# Shaping a nanobody against a streptococcal thioesterase domain

A glutamine on a surface loop marks this binding site, with a leucine and a lysine following it in the chain. Beside that loop run strands that mix hydrophobic side chains with threonines and acidic residues. The target is a thioesterase domain-containing protein from Streptococcus, and the sequence here may be just one domain of it.

Target sequence: MSDNHLHEIRVFENFDMVSFEKGHVIVTTEVVDKSLNYYGFAHGGYIFTLCDQISGLVSISTGFDAVTLQSSINYLKSGKLGDTLLIDGRCVHDGRTTKVVDVTVTNQLKQEVAKATFTMFVTGKRKDD

Starting nanobody (VHH): QVQLVESGGGLVQAGGSLRLSCAASGYTSSIKLMGWFRQAPGKEREGVAAMNIRSGSILYADSVKGRFTISRDKGKNTVYLQMDSLKPEDTATYYCAAMTRIRRDSDYDQWGQGTQVTVSS

Modelled complex:
Amino acid sequence: MSDNHLHEIRVFENFDMVSFEKGHVIVTTEVVDKSLNYYGFAHGGYIFTLCDQISGLVSISTGFDAVTLQSSINYLKSGKLGDTLLIDGRCVHDGRTTKVVDVTVTNQLKQEVAKATFTMFVTGKRKDD
Amino acid sequence: QVQLVESGGGLVQAGGSLRLSCAASGYTSSIKLMGWFRQAPGKEREGVAAMNIRSGSILYADSVKGRFTISRDKGKNTVYLQMDSLKPEDTATYYCAAMTRIRRDSDYDQWGQGTQVTVSS
């Protein structure tokens, strides 16, 4: 059976690191054709993956490797081809075993596109912190 | 740093047109986004139109789509907002803003002084 409806989704084909500070990471990216869903809007999985990767970078910014244990995301507004998305991740709980990261995605008009929360499980301390 | 100077505000009758200008000077190569924001009395400031300076991609607020047009002068660091079919609801102070790579936050970090647009019925 041919699955002609599956669509490759790519994430972070481009990005700018705006800020990388302890517990706070900001990245921008532009929505490209390879990040769209079948209907021509930014794919929900693309948006989620942006948030998930930023939550990992926030954990790294605190000196630790971590993996996602749990997450939730609300999609508030569609992203469109050519939009500049600003992904702002903040560590809101910096625990020994877990870290909690809030992520907000906004567009170039500062409208909220998505909001997510990630519970990160600490897997080790980075030796260069 | 970057400085932004707006011009073109004024009083106009409903259905009329105005053209706002925003001239950027200083370290303009640092600018990533330029946009127009507005704030009416008793309301929060809202985004109206924004342009990615490198790619040229444009986004409009739903309330102004089809009536307002953002553009730029490639020979100068000037961004315009052409406002057509103006309504009393468009009455506000209009601000030019820039997001630069100089500041390390997720917000527009350079703002003009604002110019008043008043639309009478």

Every structure and outcome below is a computed prediction, not a laboratory measurement. Residues are numbered sequentially along each chain, without an antibody numbering scheme.

At the start, the binder's Leu33, Ala50, Leu59 and Tyr108 gather around that glutamine, the target's Gln108. Over on the strands, the binder's Met99 rests on target Leu86, its Lys32 and Arg101 form salt bridges with target Asp16, and its Arg54 pairs with target Glu30. Each new design is made from, and compared with, the best one so far, which we call the working design.

## Design 1: p.Leu59Ile

The CDR2 swap p.Leu59Ile is predicted to be deleterious. The binder's Leu59 lies against Asn107, Gln108 and Leu109 in the target loop, whereas the isoleucine variant cannot be placed with confidence. Isoleucine is just as large and hydrophobic, but it branches closer to the backbone, so shape may be what matters here. Leu59 stays.

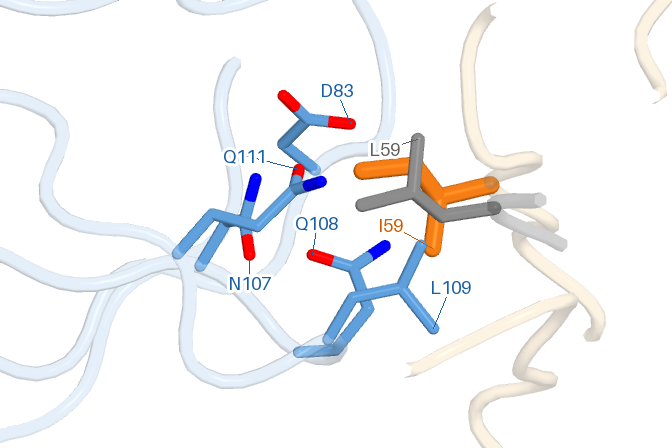
The p.Leu59Ile swap, with the old side chain in gray, the new one in orange and target residues, including Asn107, Gln108 and Leu109, in blue. Here and below, any dashes link polar atoms that lie close in one sampled model; the text counts only contacts that most of the models share.

## Design 2: p.Arg103Ala and p.Arg104Lys

Together, the CDR3 swaps p.Arg103Ala and p.Arg104Lys are computed to be favorable. The binder's Arg103 has no lasting contact, and the alanine replacing it only grazes target Val18. Lys104 brushes the target's Ser19, Glu21 and Ile26, much as the arginine does. Elsewhere, binder Arg101 loses its salt bridge to target Asp16.

These contacts do not explain the gain. Both swaps enter the working design.

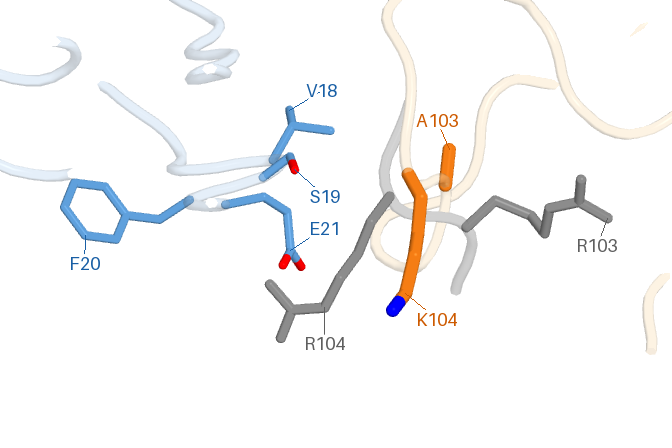
The p.Arg103Ala and p.Arg104Lys swaps beside target Val18, Ser19, Phe20 and Glu21.

## Design 3: p.Leu33Asn

In CDR1, p.Leu33Asn is predicted to be strongly deleterious. The leucine nestles against the target's Thr84 and Gln108, and with asparagine no reliable binding arrangement emerges. Although both target residues are polar, they also offer methyl or methylene groups for packing. A polar amide may be a poor partner for those surfaces, and the swap is dropped.

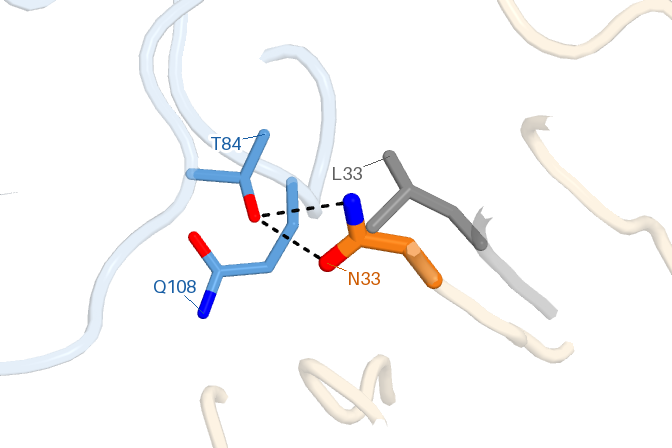
The p.Leu33Asn swap with target Thr84 and Gln108.

## Design 4: p.Leu33Ile

At the same position, p.Leu33Ile is computed to be highly unfavorable. Leucine's packing against target Thr84 and Gln108 again gives way to an uncertain complex. Because isoleucine preserves size and hydrophobicity, polarity cannot be the whole story, and this spot appears to favor leucine's particular shape. The working design keeps Leu33.

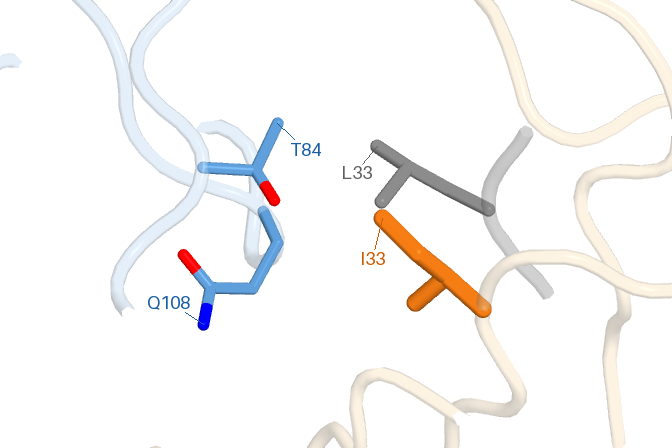
Target Thr84 and Gln108 around the p.Leu33Ile swap.

## Design 5: p.Met99Tyr

The CDR3 swap p.Met99Tyr is predicted to be beneficial. Tyrosine sits on target Leu86, just as methionine does. Nearby, binder Ser106 gains a hydrogen bond to target Lys110 and stops packing against target Ile26, while binder Ala50 loses its packing with target Leu109.

A flat, rigid ring may cover Leu86 better than a flexible methionine can. Since this swap is made alone, the gain belongs to it, and Tyr99 is carried forward.

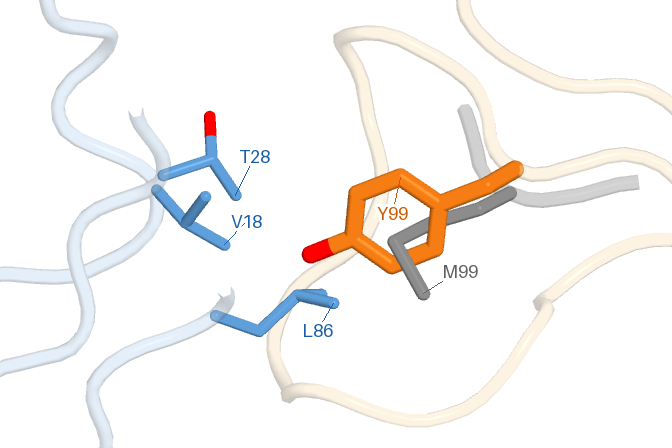
The p.Met99Tyr swap among target Val18, Thr28 and Leu86.

## Design 6: p.Leu59Arg and p.Tyr99Ser

Combining p.Leu59Arg in CDR2 with p.Tyr99Ser in CDR3 is computed to be very unfavorable. Arg59 keeps leucine's loop contacts and adds a salt bridge to target Asp83 and a hydrogen bond to the backbone of target Ser78. It also brings its positive charge close to target Lys80. Ser99 gives up the packing on target Leu86.

Elsewhere in CDR3, Lys104 gains a salt bridge to target Glu21, but Ser106 and Asp107 lose polar links to the target's Asp88 and Lys110. Lost packing, charge repulsion or both could outweigh the new bonds. Neither swap is kept.

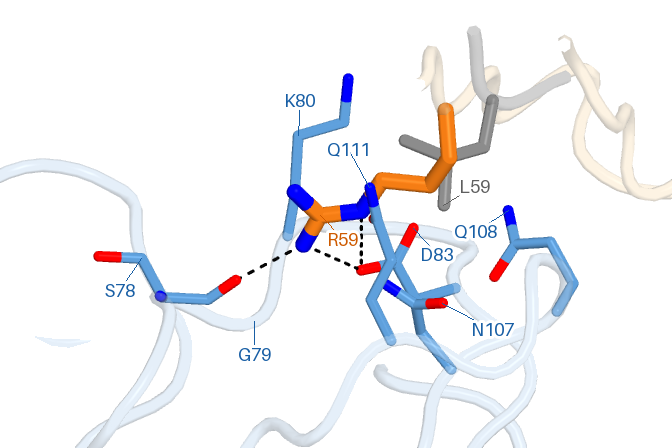
The p.Leu59Arg swap with target residues including Ser78, Lys80, Asp83 and Gln108.

## Design 7: p.Leu33Ala and p.Asp105Glu

The pairing of p.Leu33Ala in CDR1 and p.Asp105Glu in CDR3 is predicted to be deleterious. Alanine loses target Thr84 and hardly reaches target Gln108. Glu105 skims the target's Val18 and Ile26, as aspartate does, and now Leu86 as well. In CDR2, Asn52 and Ser55 gain hydrogen bonds to the backbone of target Gly82, while Asn52 loses its bond to target Glu30.

Thinner packing at position 33 is a plausible cause, though the swaps are not tested separately. The working design is unchanged.

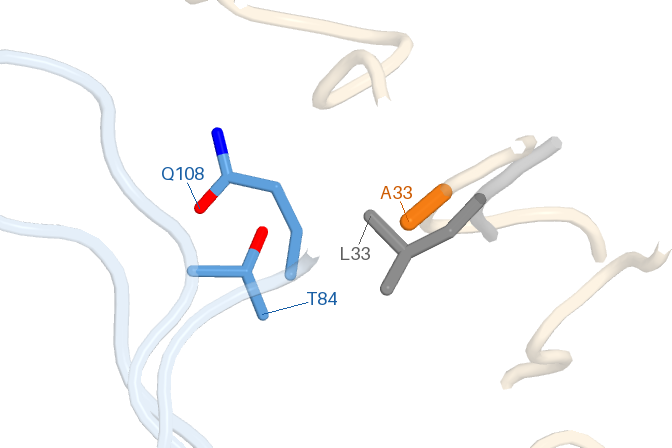
The p.Leu33Ala swap next to target Thr84 and Gln108.

## Design 8: p.Asn52Tyr and p.Asp107Gln

A design carrying p.Asn52Tyr in CDR2 and p.Asp107Gln in CDR3 is predicted to be severely deleterious. In the working design, Asn52 hydrogen-bonds to the target's Glu30 and Thr84, and Asp107 forms a salt bridge with target Lys110. The variant has no trustworthy placement to compare with these. Tyrosine may be too bulky for its spot, and glutamine removes the charge that complements the lysine. Both swaps are set aside.

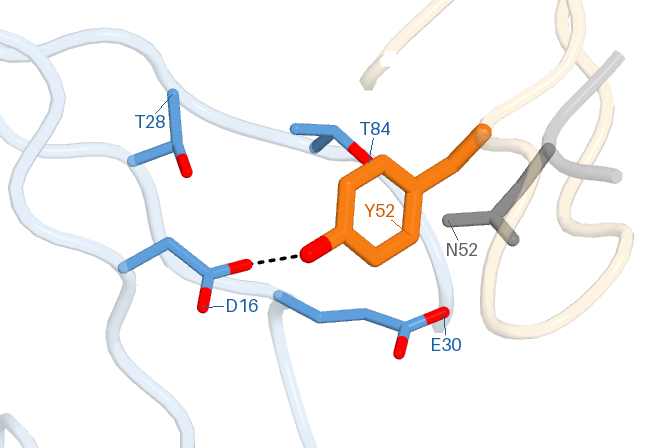
The p.Asn52Tyr swap with target Asp16, Thr28, Glu30 and Thr84.

## Design 9: p.Lys104Arg

Returning to arginine in CDR3 with p.Lys104Arg is predicted to be neutral. Either side chain makes only glancing contact with the target's Val18, Ser19 and Ile26, and both carry a positive charge. This hints that p.Arg103Ala is the useful half of design 2, although position 99 has changed in between. Lys104 remains in the working design.

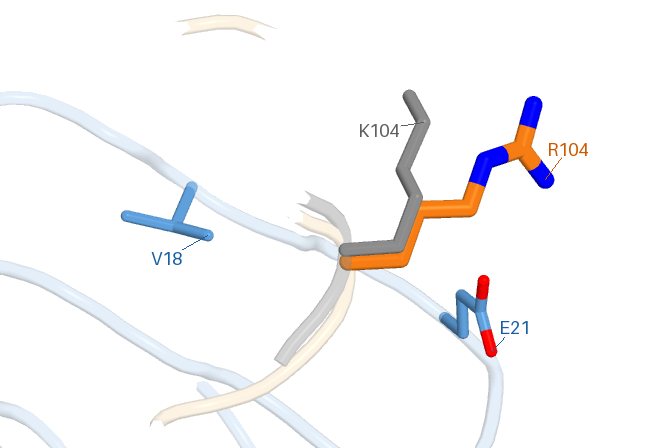
The p.Lys104Arg swap near target Val18 and Glu21.

## Design 10: p.Leu33Arg and p.Tyr108Glu

Introducing p.Leu33Arg in CDR1 alongside p.Tyr108Glu in CDR3 is computed to be strongly unfavorable. Arg33 still meets target Thr84 but no longer packs against target Gln108. The binder's Tyr108 hydrogen-bonds to that glutamine's backbone and leans on target Lys110, whereas glutamate finds no stable partner.

Binder Tyr99 also comes off target Leu86. New contacts, from binder Phe37 to target Leu109 and from binder Asp109 to target Lys110, apparently do not compensate. Charged side chains seem poorly suited to these packing roles, and neither is retained.

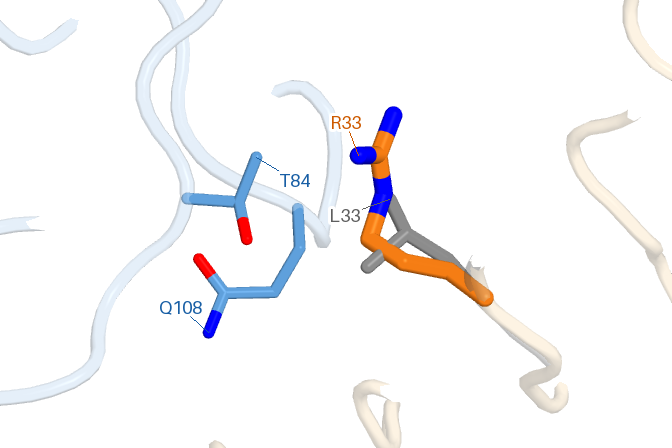
The p.Leu33Arg swap beside target Thr84 and Gln108.

## Design 11: p.Leu33Tyr and p.Tyr108Asp

At the same two positions, p.Leu33Tyr and p.Tyr108Asp are together predicted to be highly deleterious. The complex is too uncertain to show what becomes of the contacts with target Thr84, Gln108 and Lys110. A ring may not fit leucine's space, and a short aspartate probably cannot match tyrosine's reach or surface. The binder keeps Leu33 and Tyr108.

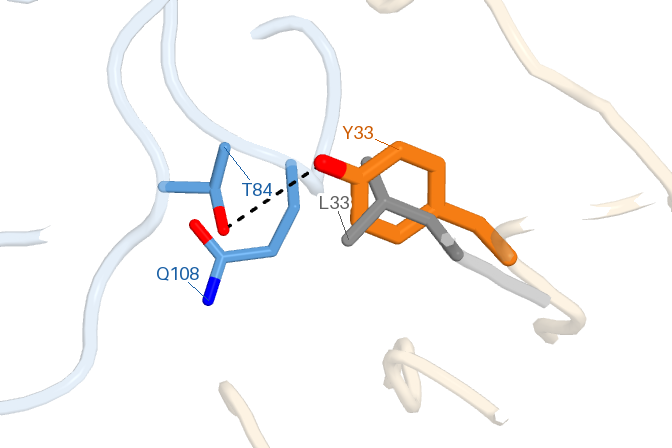
Target Thr84 and Gln108 with the p.Leu33Tyr swap.

## Design 12: p.Tyr99Leu and p.Lys104Pro

Within CDR3, the combination of p.Tyr99Leu and p.Lys104Pro is computed to be unfavorable by a wide margin. Beforehand, Tyr99 covers target Leu86 and Lys104 lightly touches the target's Val18, Ser19 and Ile26. Afterward, the nanobody has no dependable position on the target. Leucine removes the aromatic ring, while proline restricts the backbone and could reshape the loop. Either might be responsible, and both are discarded.

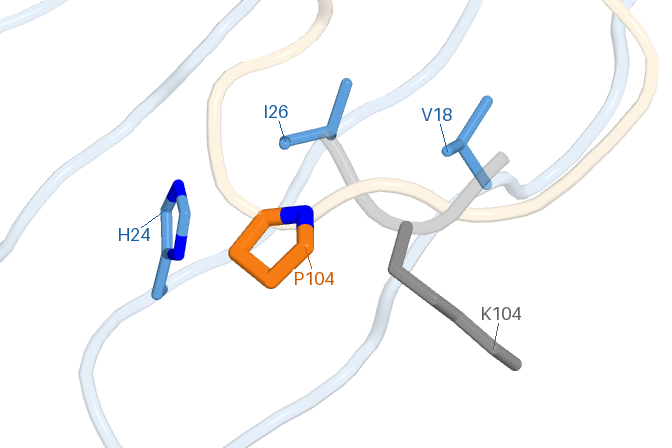
The p.Lys104Pro swap near target Val18, His24 and Ile26, with the variant laid onto the earlier design's pose.

## Design 13: p.Ser106Asn and p.Tyr108Thr

The CDR3 pair p.Ser106Asn and p.Tyr108Thr is predicted to be deleterious. Binder Ser106 touches target Leu86 and hydrogen-bonds to target Asp88 and Lys110, but asparagine holds none of these contacts. Thr108 gives up tyrosine's grip on the target loop and merely grazes target Val18.

The binder's Leu33, Asn52 and Tyr99 lose contacts too, while its Phe37 and Asp109 gain the same ones as in design 10. Both designs replace Tyr108, which suggests that this residue helps set how the nanobody sits. Neither swap goes forward.

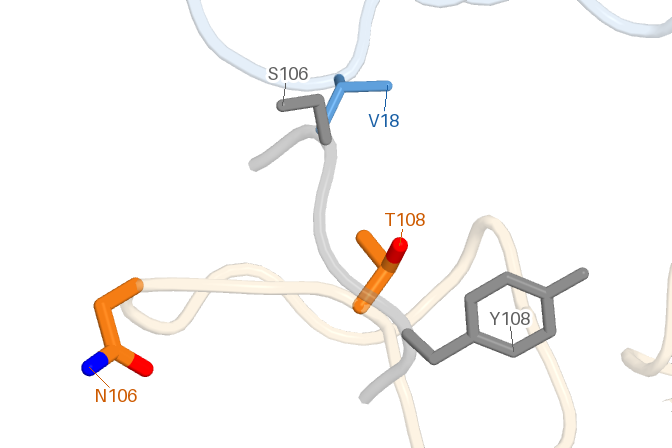
The p.Ser106Asn and p.Tyr108Thr swaps with target Val18, showing the old binder laid onto the new pose.

## Design 14: p.Ser57Asn and p.Ser106Leu

Making p.Ser57Asn in CDR2 with p.Ser106Leu in CDR3 is computed to be favorable. Asn57 keeps serine's contact with target Gly82 and adds hydrogen bonds to the target's Leu81 backbone and Gln108. Leu106 gives up serine's hydrogen bonds and packs against target Leu86 and Asp88. The binder's Lys32, Asn52 and Tyr108 lose contacts with target Thr28, Thr84 and Lys110, respectively.

Exposed hydrogen bonds compete with water, so trading some for nonpolar packing may pay off. The longer reach of Asn57 could equally explain the gain. Both swaps join the working design.

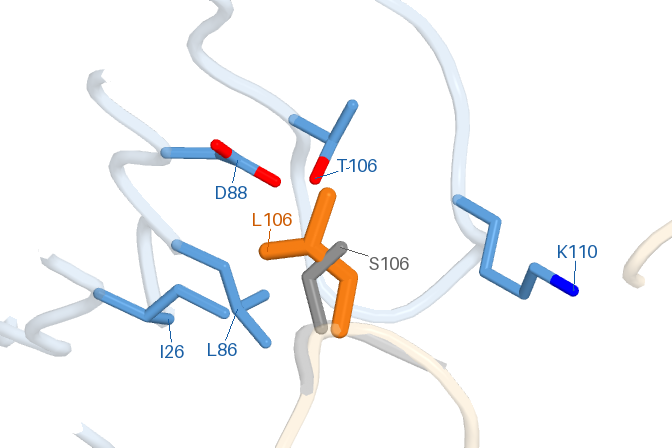
The p.Ser106Leu swap among target Ile26, Leu86, Asp88, Thr106 and Lys110.

## Design 15: p.Ser29Gly and p.Lys32Leu

In CDR1, p.Ser29Gly together with p.Lys32Leu is predicted to be beneficial. Position 29 has no persistent contact either way, and Leu32 replaces a salt bridge to target Asp16 with packing against it. Binder Leu33 now also reaches target Leu86. Binder Asn52 regains its hydrogen bond to target Thr84 and trades its bond to target Glu30 for packing, while Asn57 loses its recently acquired hydrogen bonds.

A flexible glycine, the new leucine or both may let the loop settle more comfortably. The two swaps are carried forward.

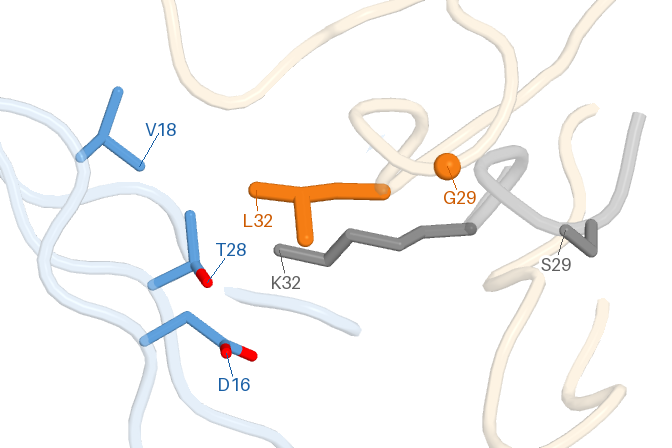
The p.Ser29Gly and p.Lys32Leu swaps with target Asp16, Val18 and Thr28.

## Design 16: p.Leu33Phe and p.Asn52Gly

The design with p.Leu33Phe in CDR1 and p.Asn52Gly in CDR2 is computed to be very unfavorable. Phenylalanine keeps the target's Thr84 and Leu86 but meets Thr28 in place of Gln108. Glycine loses asparagine's contacts with target Glu30 and Thr84, although binder Asn57 gains a hydrogen bond to the backbone of target Gly82. Either the shifted packing or the missing amide could account for the drop, and neither swap is adopted.

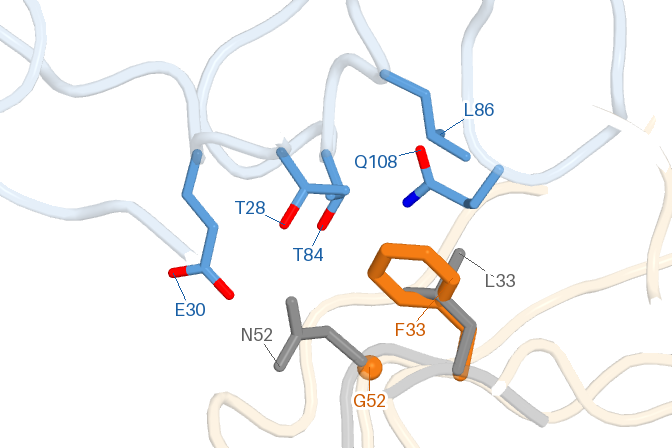
The p.Leu33Phe and p.Asn52Gly swaps with target Thr28, Glu30, Thr84, Leu86 and Gln108.

## The resulting nanobody

Design 15 is the best overall. It is computed to be far more favorable than the start, and its interface is predicted with confidence. It carries p.Ser29Gly, p.Lys32Leu, p.Ser57Asn, p.Met99Tyr, p.Arg103Ala, p.Arg104Lys and p.Ser106Leu.

Final sequence: QVQLVESGGGLVQAGGSLRLSCAASGYTGSILLMGWFRQAPGKEREGVAAMNIRSGNILYADSVKGRFTISRDKGKNTVYLQMDSLKPEDTATYYCAAYTRIAKDLDYDQWGQGTQVTVSS

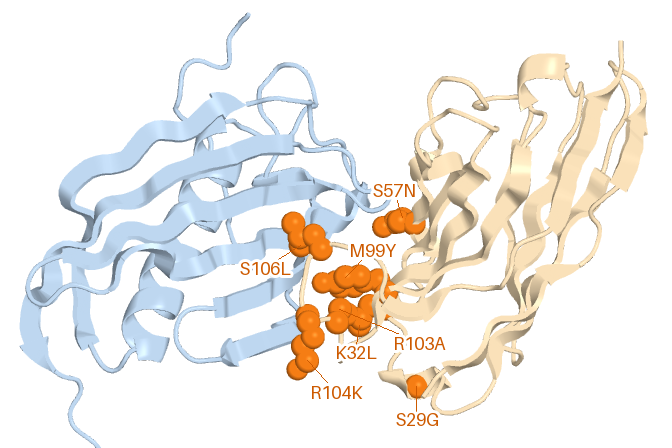
The whole final complex, with the target in pale blue, the binder in pale orange and side chains that differ from the start as orange spheres.

## What this target wants from a binder

The predictions favor well-fitted packing around the target's Leu86 and Gln108. The binder's Leu33 touches both, and every design that replaces it fares worse, whether the substitute is smaller, larger, polar or differently branched. On the strands, tyrosine is favored at binder position 99, where it covers target Val18 and Leu86. Binder Leu106 spreads over the target's Leu86, Asp88, Thr104 and Thr106, and binder Leu32 rests on target Asp16, though each of these leucines is tested only with a partner swap. Along the target loop, the predictions favor keeping the binder's Leu59 and Tyr108.

Polar contacts surround this core. The binder's Asn52 hydrogen-bonds to target Thr84, and its Ser55 and Asn57 to target Glu30. Salt bridges join binder Arg54 and Arg101 to target Asp16, binder Lys104 to target Glu21, and binder Asp107 to target Lys110. Alanine suffices at binder position 103, and lysine and arginine fare alike at 104.

The predictions argue against isoleucine as a stand-in for leucine at binder positions 33 and 59. With less certainty, because those swaps come in pairs, they also disfavor short polar side chains at 99 or 108, a large size change at 52, and proline at 104. Here, no design that gains a salt bridge while giving up central packing is predicted to come out ahead.